Interviewer: What is the target?

Designer: A cupin type-2 domain-containing protein from Acidobacteriota, possibly just one domain of it. Its site combines strand residues, including K59, M69, Q81, K91 and I141, with loops at K53 to F57, H84 to A89 and P143 to R147. Every structure and binding outcome here comes from computation rather than experiment.

Interviewer: The target sequence is: MHRASAREDSIRAREKPASASWLPKPVLVLPLPKNLRKHMDYFFNWQQHTGSKPDKFYKTTLFQGAHLMVGLNCLEPGQTQSAHAHDGADKFYFVLAGSGTFTVGDEERPAEAGTVIAAPAGIRHGVTNSGTERLSLLVAIAPPPIR

The starting design, a 70-residue helical minibinder, is: QGLSPRGRRALRRLRILRGPLERRRRRARRRGDRRRAEVLDRLLTSIDYALWDNADDDEIDAILAAVLRQ

The two are predicted to dock like this:
Amino acid sequence: MHRASAREDSIRAREKPASASWLPKPVLVLPLPKNLRKHMDYFFNWQQHTGSKPDKFYKTTLFQGAHLMVGLNCLEPGQTQSAHAHDGADKFYFVLAGSGTFTVGDEERPAEAGTVIAAPAGIRHGVTNSGTERLSLLVAIAPPPIR
Amino acid sequence: QGLSPRGRRALRRLRILRGPLERRRRRARRRGDRRRAEVLDRLLTSIDYALWDNADDDEIDAILAAVLRQ
């Protein structure tokens, strides 16, 4: 004669079903090890950093070191970065996606994904998204702006 | 630009300070003081970044602080 059900369950012992007690809430509440959060990222997927603004182009910094800044500019159709120059820094754009019309010095021409647009120190440069999709630009400036 | 009122005021101050700094750079260049001219180049380039590259409040604050230390 074999009965095995309820007693084995009670022998199981010790559940504190306050239920959420096993929740790693102490782990979730504890700050993650700072090295996971403070560690500077060396690898960036630019597509995870895109964005938009309604009345000016979106800009974010991916990386700034002692000698170089790398950023991402996103222009919605019709958005513009007005022509300007940096007397003390070299800059380039790399078209990651979309297309635009670039001014560099006294030249103006369209460029599409895969194009590098160099803007050496003192050379005026600007861009308009003359296309129909978001223009995403990797931007490098060296030396970086003072922090 | 999406700047706070404080950031907009700081940007206006940078516009005003640009002229005097550029004159100081010209003087440093005429004297052959290359180190001073390079410092002023970095400041002026940083001001132009703030004016044209959609710098945020924190970036503008850092640039203004660096300019005012000069």

Is the R25H mutant predicted to bind worse than this starting reference?

Designer: No, it looks equivalent, so the reference stays. R25, in the binder's first helix, forms a salt bridge with target D87, while histidine finds no steady partner. That bridge seems dispensable here.

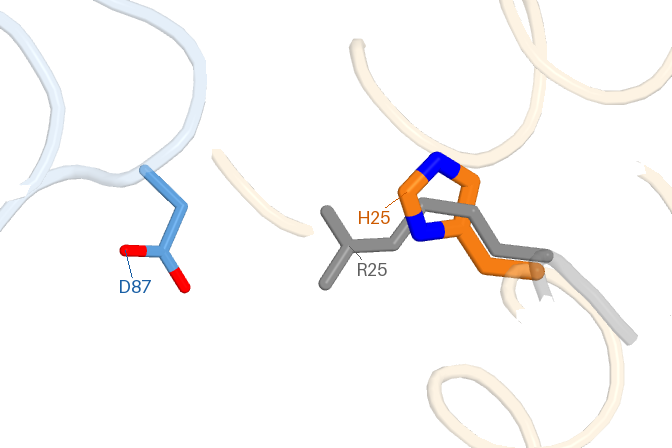
R25H near target D87, with the old side chain gray, the new one orange and target residues blue. These views use one predicted model apiece and draw its polar contacts as dashes; only those that persist from model to model count as bonds in the text.

Interviewer: What is the predicted verdict on R42W?

Designer: Neutral, so it is not kept. In the second helix, tryptophan preserves arginine's hydrogen bond to the target's P144 backbone and its contact with I146, losing P143. A positive charge appears unnecessary there.

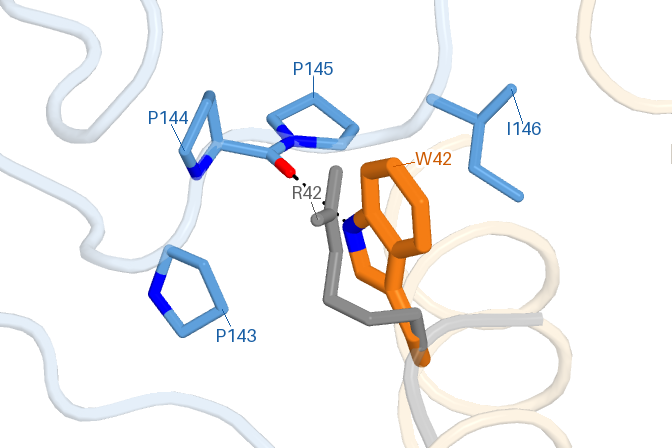
R42W beside target P143 to I146.

Interviewer: Which way does predicted binding move with Q1H, E59D and A66I together?

Designer: Downward. The binder's first residue leaves target K56 and only grazes D55. In the third helix, aspartate pairs with target K59 and R147, and isoleucine still meets I146. Binder T45 loses its packing against target G88, but no single edit can be blamed.

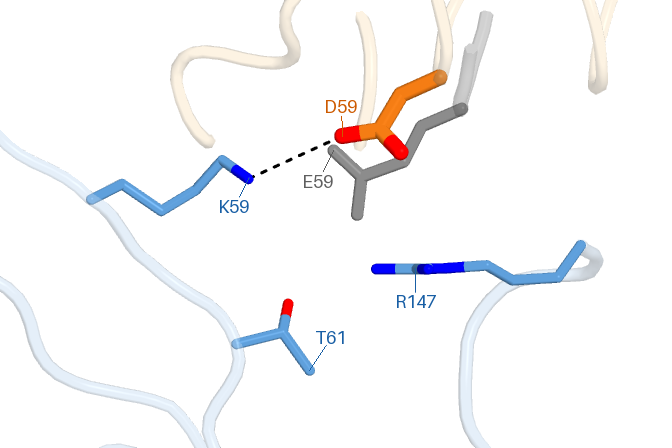
E59D with target K59, T61 and R147.

Interviewer: Would E22R, L44V and W52G make the binder better?

Designer: Probably, yes, and this mutant becomes the reference. Binder positions 22 and 44 have no steady target contact before or after. At the end of the second helix, glycine gives up tryptophan's packing against target H84 but keeps the backbone hydrogen bond to Q81. Binder D48 also comes close to the like-charged target D87. These contacts don't explain the gain, and the edits share the credit.

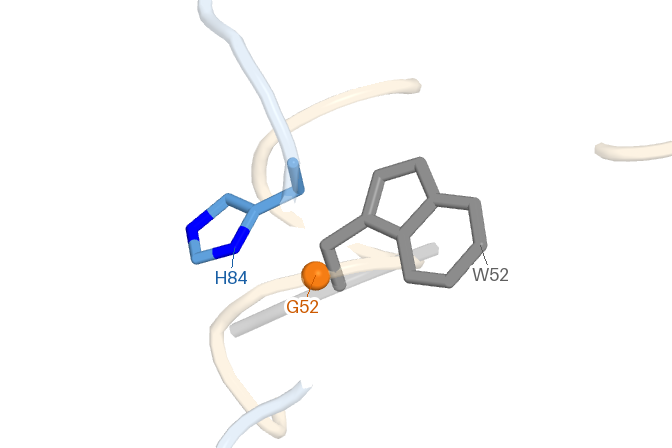
W52G beside target H84.

Interviewer: Would R25H, Y49H and E59Q be expected to make it worse or better?

Designer: Far worse, with no reliable placement on the target. In the reference, Y49 of the second helix hydrogen-bonds to target K59 and rests against M69, I141 and P145. Histidine is shorter and more polar, so may fill that greasy patch poorly. The other edits remove charges that paired with target D87 and K59, so the cause is uncertain.

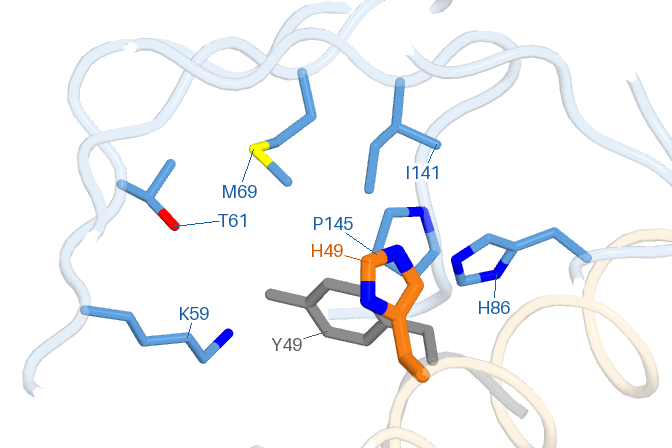
Y49H among target K59, M69, I141 and P145.

Interviewer: Is the mutant with Q1H, Y49E and D56E predicted to be worse?

Designer: Yes, far worse. Glutamate 49 abandons target K59, M69 and P145 for H86 and K91, while binder T45 loses target G88. Position 1 remains marginal, and the binder's new loop residue E56 pairs with target K53 and K56. The added salt bridges seem not to make up for what is lost.

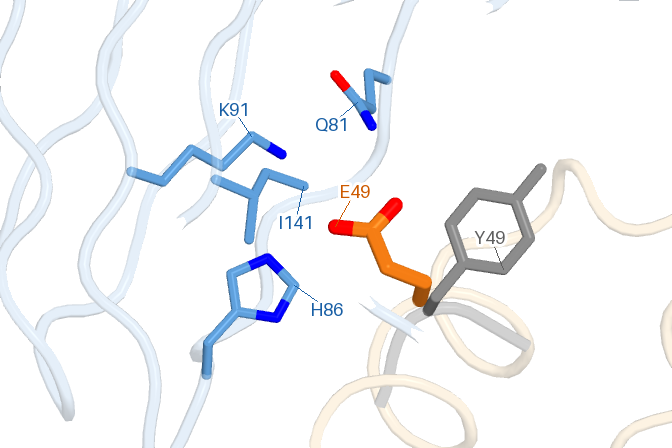
Y49E with target Q81, H86, K91 and I141, the old binder laid onto the new pose.

Interviewer: What verdict do the predictions give S46L, Y49V and D53L?

Designer: Strongly detrimental; the mutant has no dependable pose. In the reference, S46 of the second helix hydrogen-bonds to the target's I146 backbone, and loop residue D53 engages target H84, H86 and K91. Leucine side chains cannot make those bonds, and valine lacks tyrosine's reach. Any of these could matter.

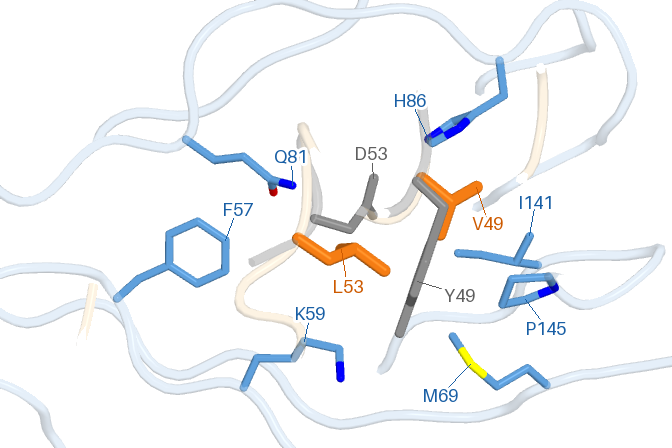
D53L and Y49V near target K59, M69, H86 and I141, the mutant laid onto the earlier design's pose.

Interviewer: Where does predicted binding go with R42N, D48F and Y49L?

Designer: Sharply downward, again without a trustworthy pose. Phenylalanine removes the like-charge pairing with target D87, but asparagine shortens the reach toward target P144, and leucine lacks tyrosine's ring and hydroxyl. Losing Y49 is the common thread in these large drops, though it never changes alone.

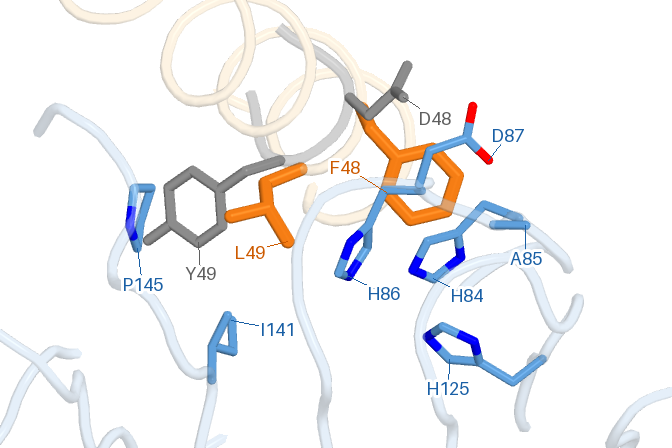
Y49L and D48F near target H86, D87, I141 and P145.

Interviewer: Would N54Y improve the binder?

Designer: Probably not; it looks worse. In the loop after the second helix, N54 lies against target K56, F57 and K59 and hydrogen-bonds to the F57 backbone. Tyrosine keeps only the F57 packing. Despite new bonds elsewhere, the compact amide seems the better fit.

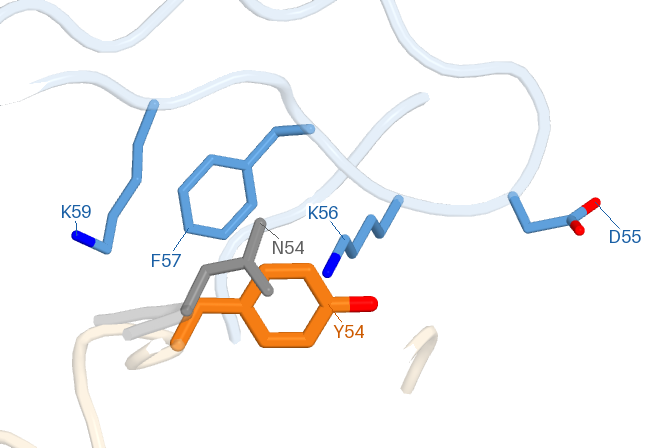
N54Y beside target D55, K56, F57 and K59.

Interviewer: Hypothetically, would G52N make it worse or better?

Designer: Neither, by prediction, so glycine stays. Asparagine keeps the backbone bond to target Q81 and adds contact with H84, which apparently brings little.

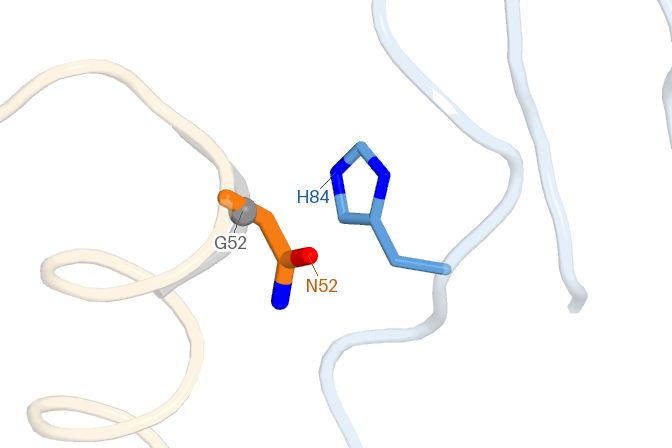
G52N beside target H84.

Interviewer: Is A66R expected to bind worse than the reference?

Designer: No, about equally, and it is not adopted. Like alanine, arginine touches target I146, and it adds a hydrogen bond to the R147 backbone. This third-helix position seems to have room for a long side chain without rewarding it.

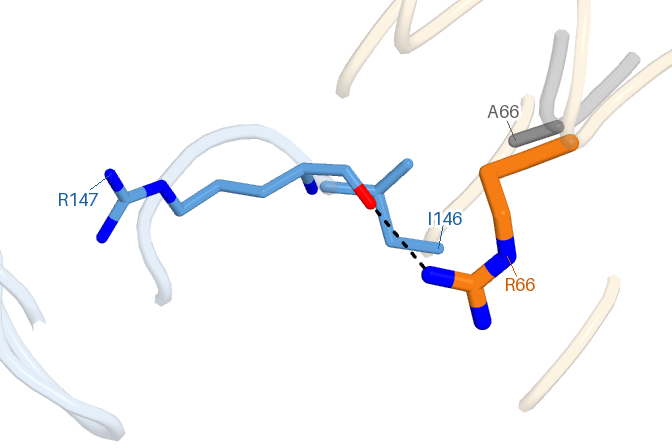
A66R with target I146 and R147.

Interviewer: And the computed verdict on G52V?

Designer: Detrimental. Valine keeps the bond to target Q81 and touches H84, but binder D53 trades its hydrogen bond with H84 for one with Q81. Since asparagine is tolerated, the trouble may be valine's branching close to the backbone, which could disturb its neighbour.

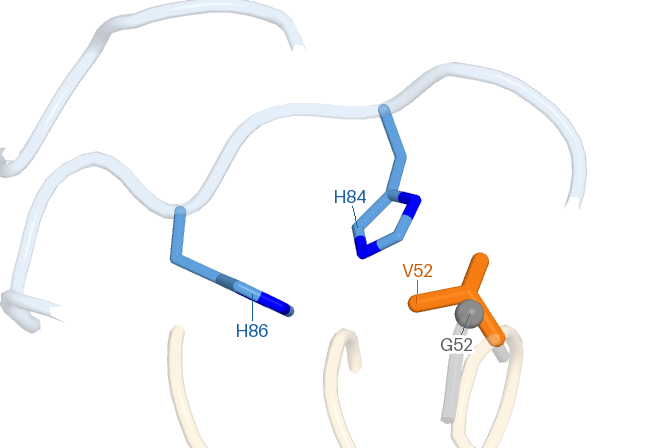
G52V near target H84 and H86.

Interviewer: In which direction does D53E move predicted binding?

Designer: Upward, making it the new reference. Glutamate retains aspartate's hydrogen bonds to target H84 and H86 and its salt bridge with K91. It adds a bond to Q81 and packing against H86 and I141. The extra methylene probably lets the same charge settle deeper into this polar pocket.

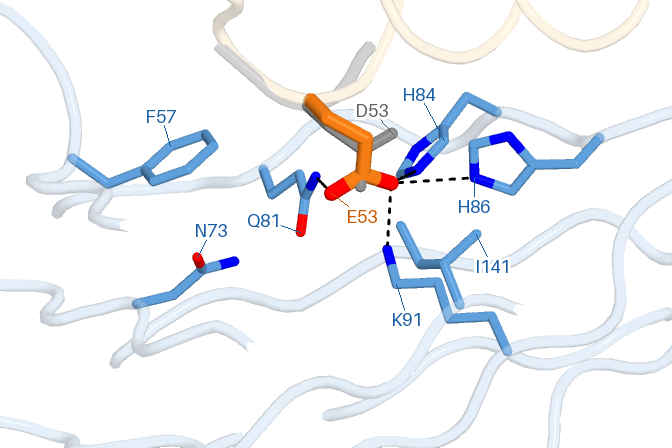
D53E among target Q81, H84, H86, K91 and I141.

Interviewer: Would T45I make a better binder?

Designer: Probably, yes, and it joins the reference. In the second helix, threonine hydrogen-bonds to the target's G88 backbone and touches G88 and A89. Isoleucine gives up that bond, keeps the packing and reaches P143. Nonpolar coverage seems worth more here than the hydroxyl.

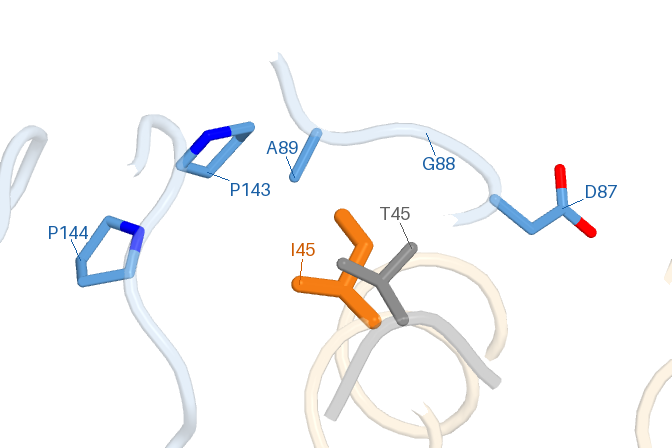
T45I against target G88, A89 and P143.

Interviewer: Would A55F be expected to help or hurt?

Designer: Hurt, by a large margin. This loop alanine only brushes target K59, whereas phenylalanine presses against K59 and P145. Binder Y49 picks up new partners, while binder R22, R25 and V44 lose the contacts they by now make with target D87. The ring may be wedging the binder out of position.

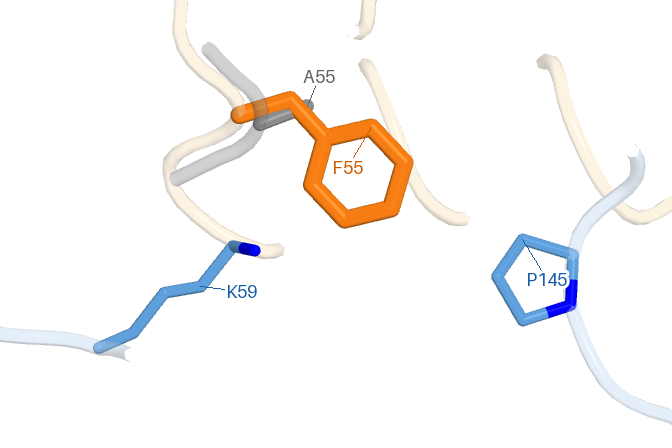
A55F with target K59 and P145.

Interviewer: Is E53V predicted to be worse than the reference?

Designer: Yes, much worse. Valine only skims target Q81, H84, H86 and K91, where glutamate made hydrogen bonds and a salt bridge. Short and uncharged, it probably leaves that pocket unsatisfied.

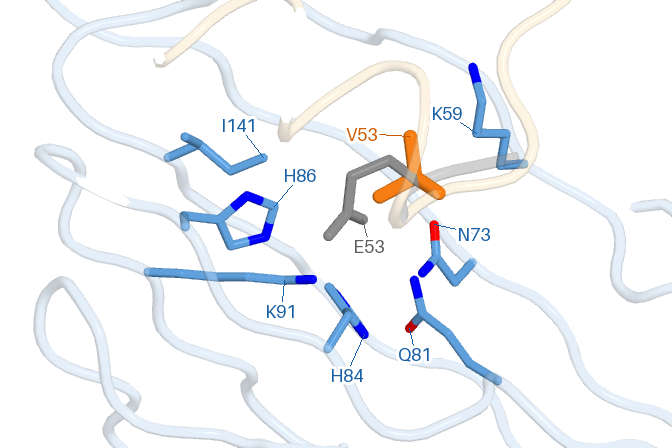
E53V near target Q81, H84, H86 and K91.

Interviewer: What is the predicted verdict on E59Y?

Designer: Detrimental. Tyrosine swaps the salt bridge with target K59 for packing and a backbone hydrogen bond at target I146. Binder S46 also loses target P145, and binder E53 loses I141. An acid facing the lysine seems preferable.

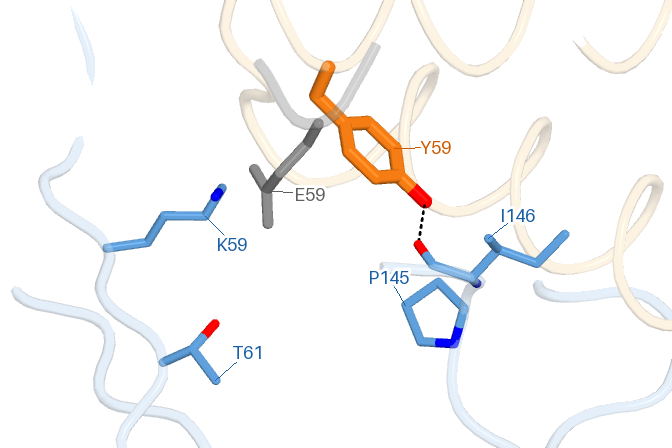
E59Y with target K59, T61, P145 and I146.

Interviewer: Which way does modelled binding move with R42K?

Designer: It stays flat, so arginine remains. Lysine loses the bond to the target's P144 backbone and hardly reaches I146, though binder S46 now packs there. Together with the tryptophan result, this suggests a forgiving position.

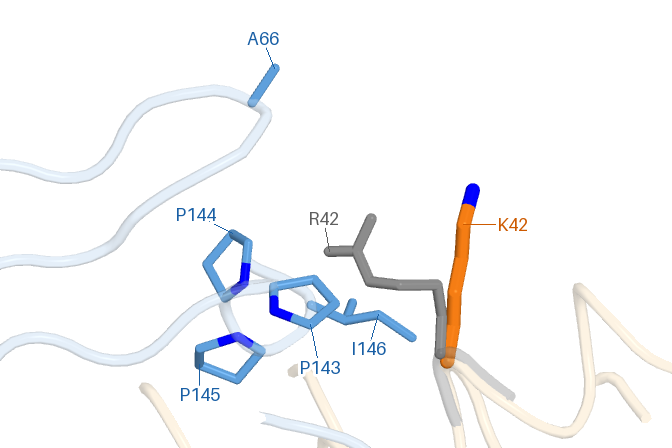
R42K beside target P143 to I146.

Interviewer: Would E53L make the binder better?

Designer: Probably not; it looks far worse. Leucine loses glutamate's network with target Q81, H84, H86 and K91 and merely grazes K56 and F57. It is larger than valine yet also fares badly, which points to a need for polar chemistry beyond mere bulk.

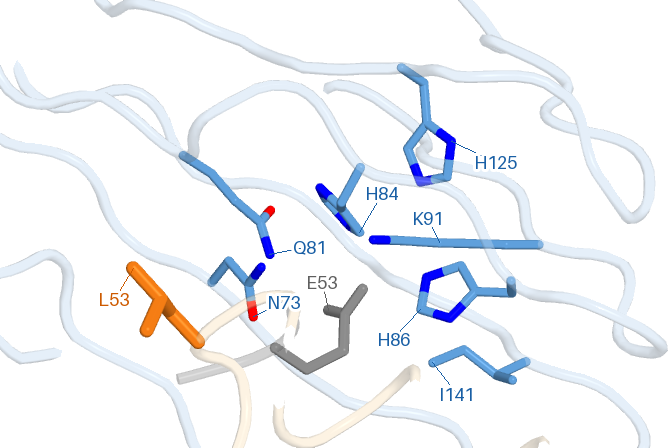
E53L near target Q81, H84, H86 and K91.

Interviewer: Which design is best overall?

Designer: The one carrying E22R, L44V, T45I, W52G and D53E. It is predicted to bind far better than the start, with a confidently modelled interface.

Its sequence is: QGLSPRGRRALRRLRILRGPLRRRRRRARRRGDRRRAEVLDRLVISIDYALGENADDDEIDAILAAVLRQ

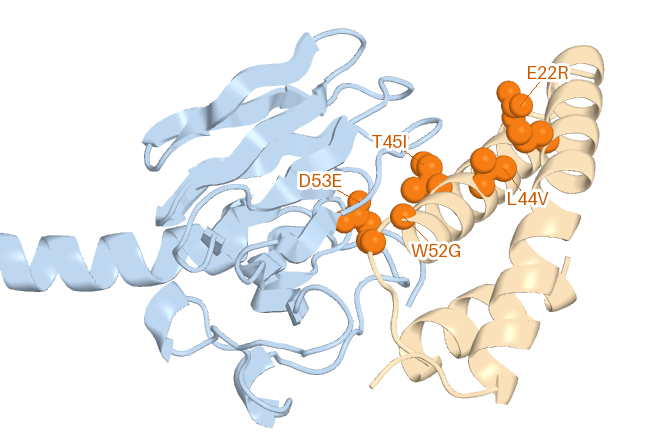
The final complex, with the target pale blue, the binder pale orange and side chains that differ from the start as orange spheres.

Interviewer: What does this target want from a binder?

Designer: The predictions favor an acid at binder position 53, glutamate above aspartate, reaching target Q81, H84, H86 and K91. They favor isoleucine at 45 over target G88, A89 and P143, and asparagine at 54 against the target's F57 backbone. Tyrosine at 49, spanning target K59, M69, I141 and P145, looks central, although that evidence comes from combined edits. Glutamate at 59 suits target K59.

Binder R18, R22 and R25 pair with target D87 in the final model, and S46 bonds to the target's I146 backbone, but none is shown to be essential. Positions 42 and 66 look tolerant, and 52 accepts glycine or asparagine. The predictions argue against nonpolar residues at 53, valine at 52, and aromatic rings at 54, 55 or 59, even when they bring new contacts.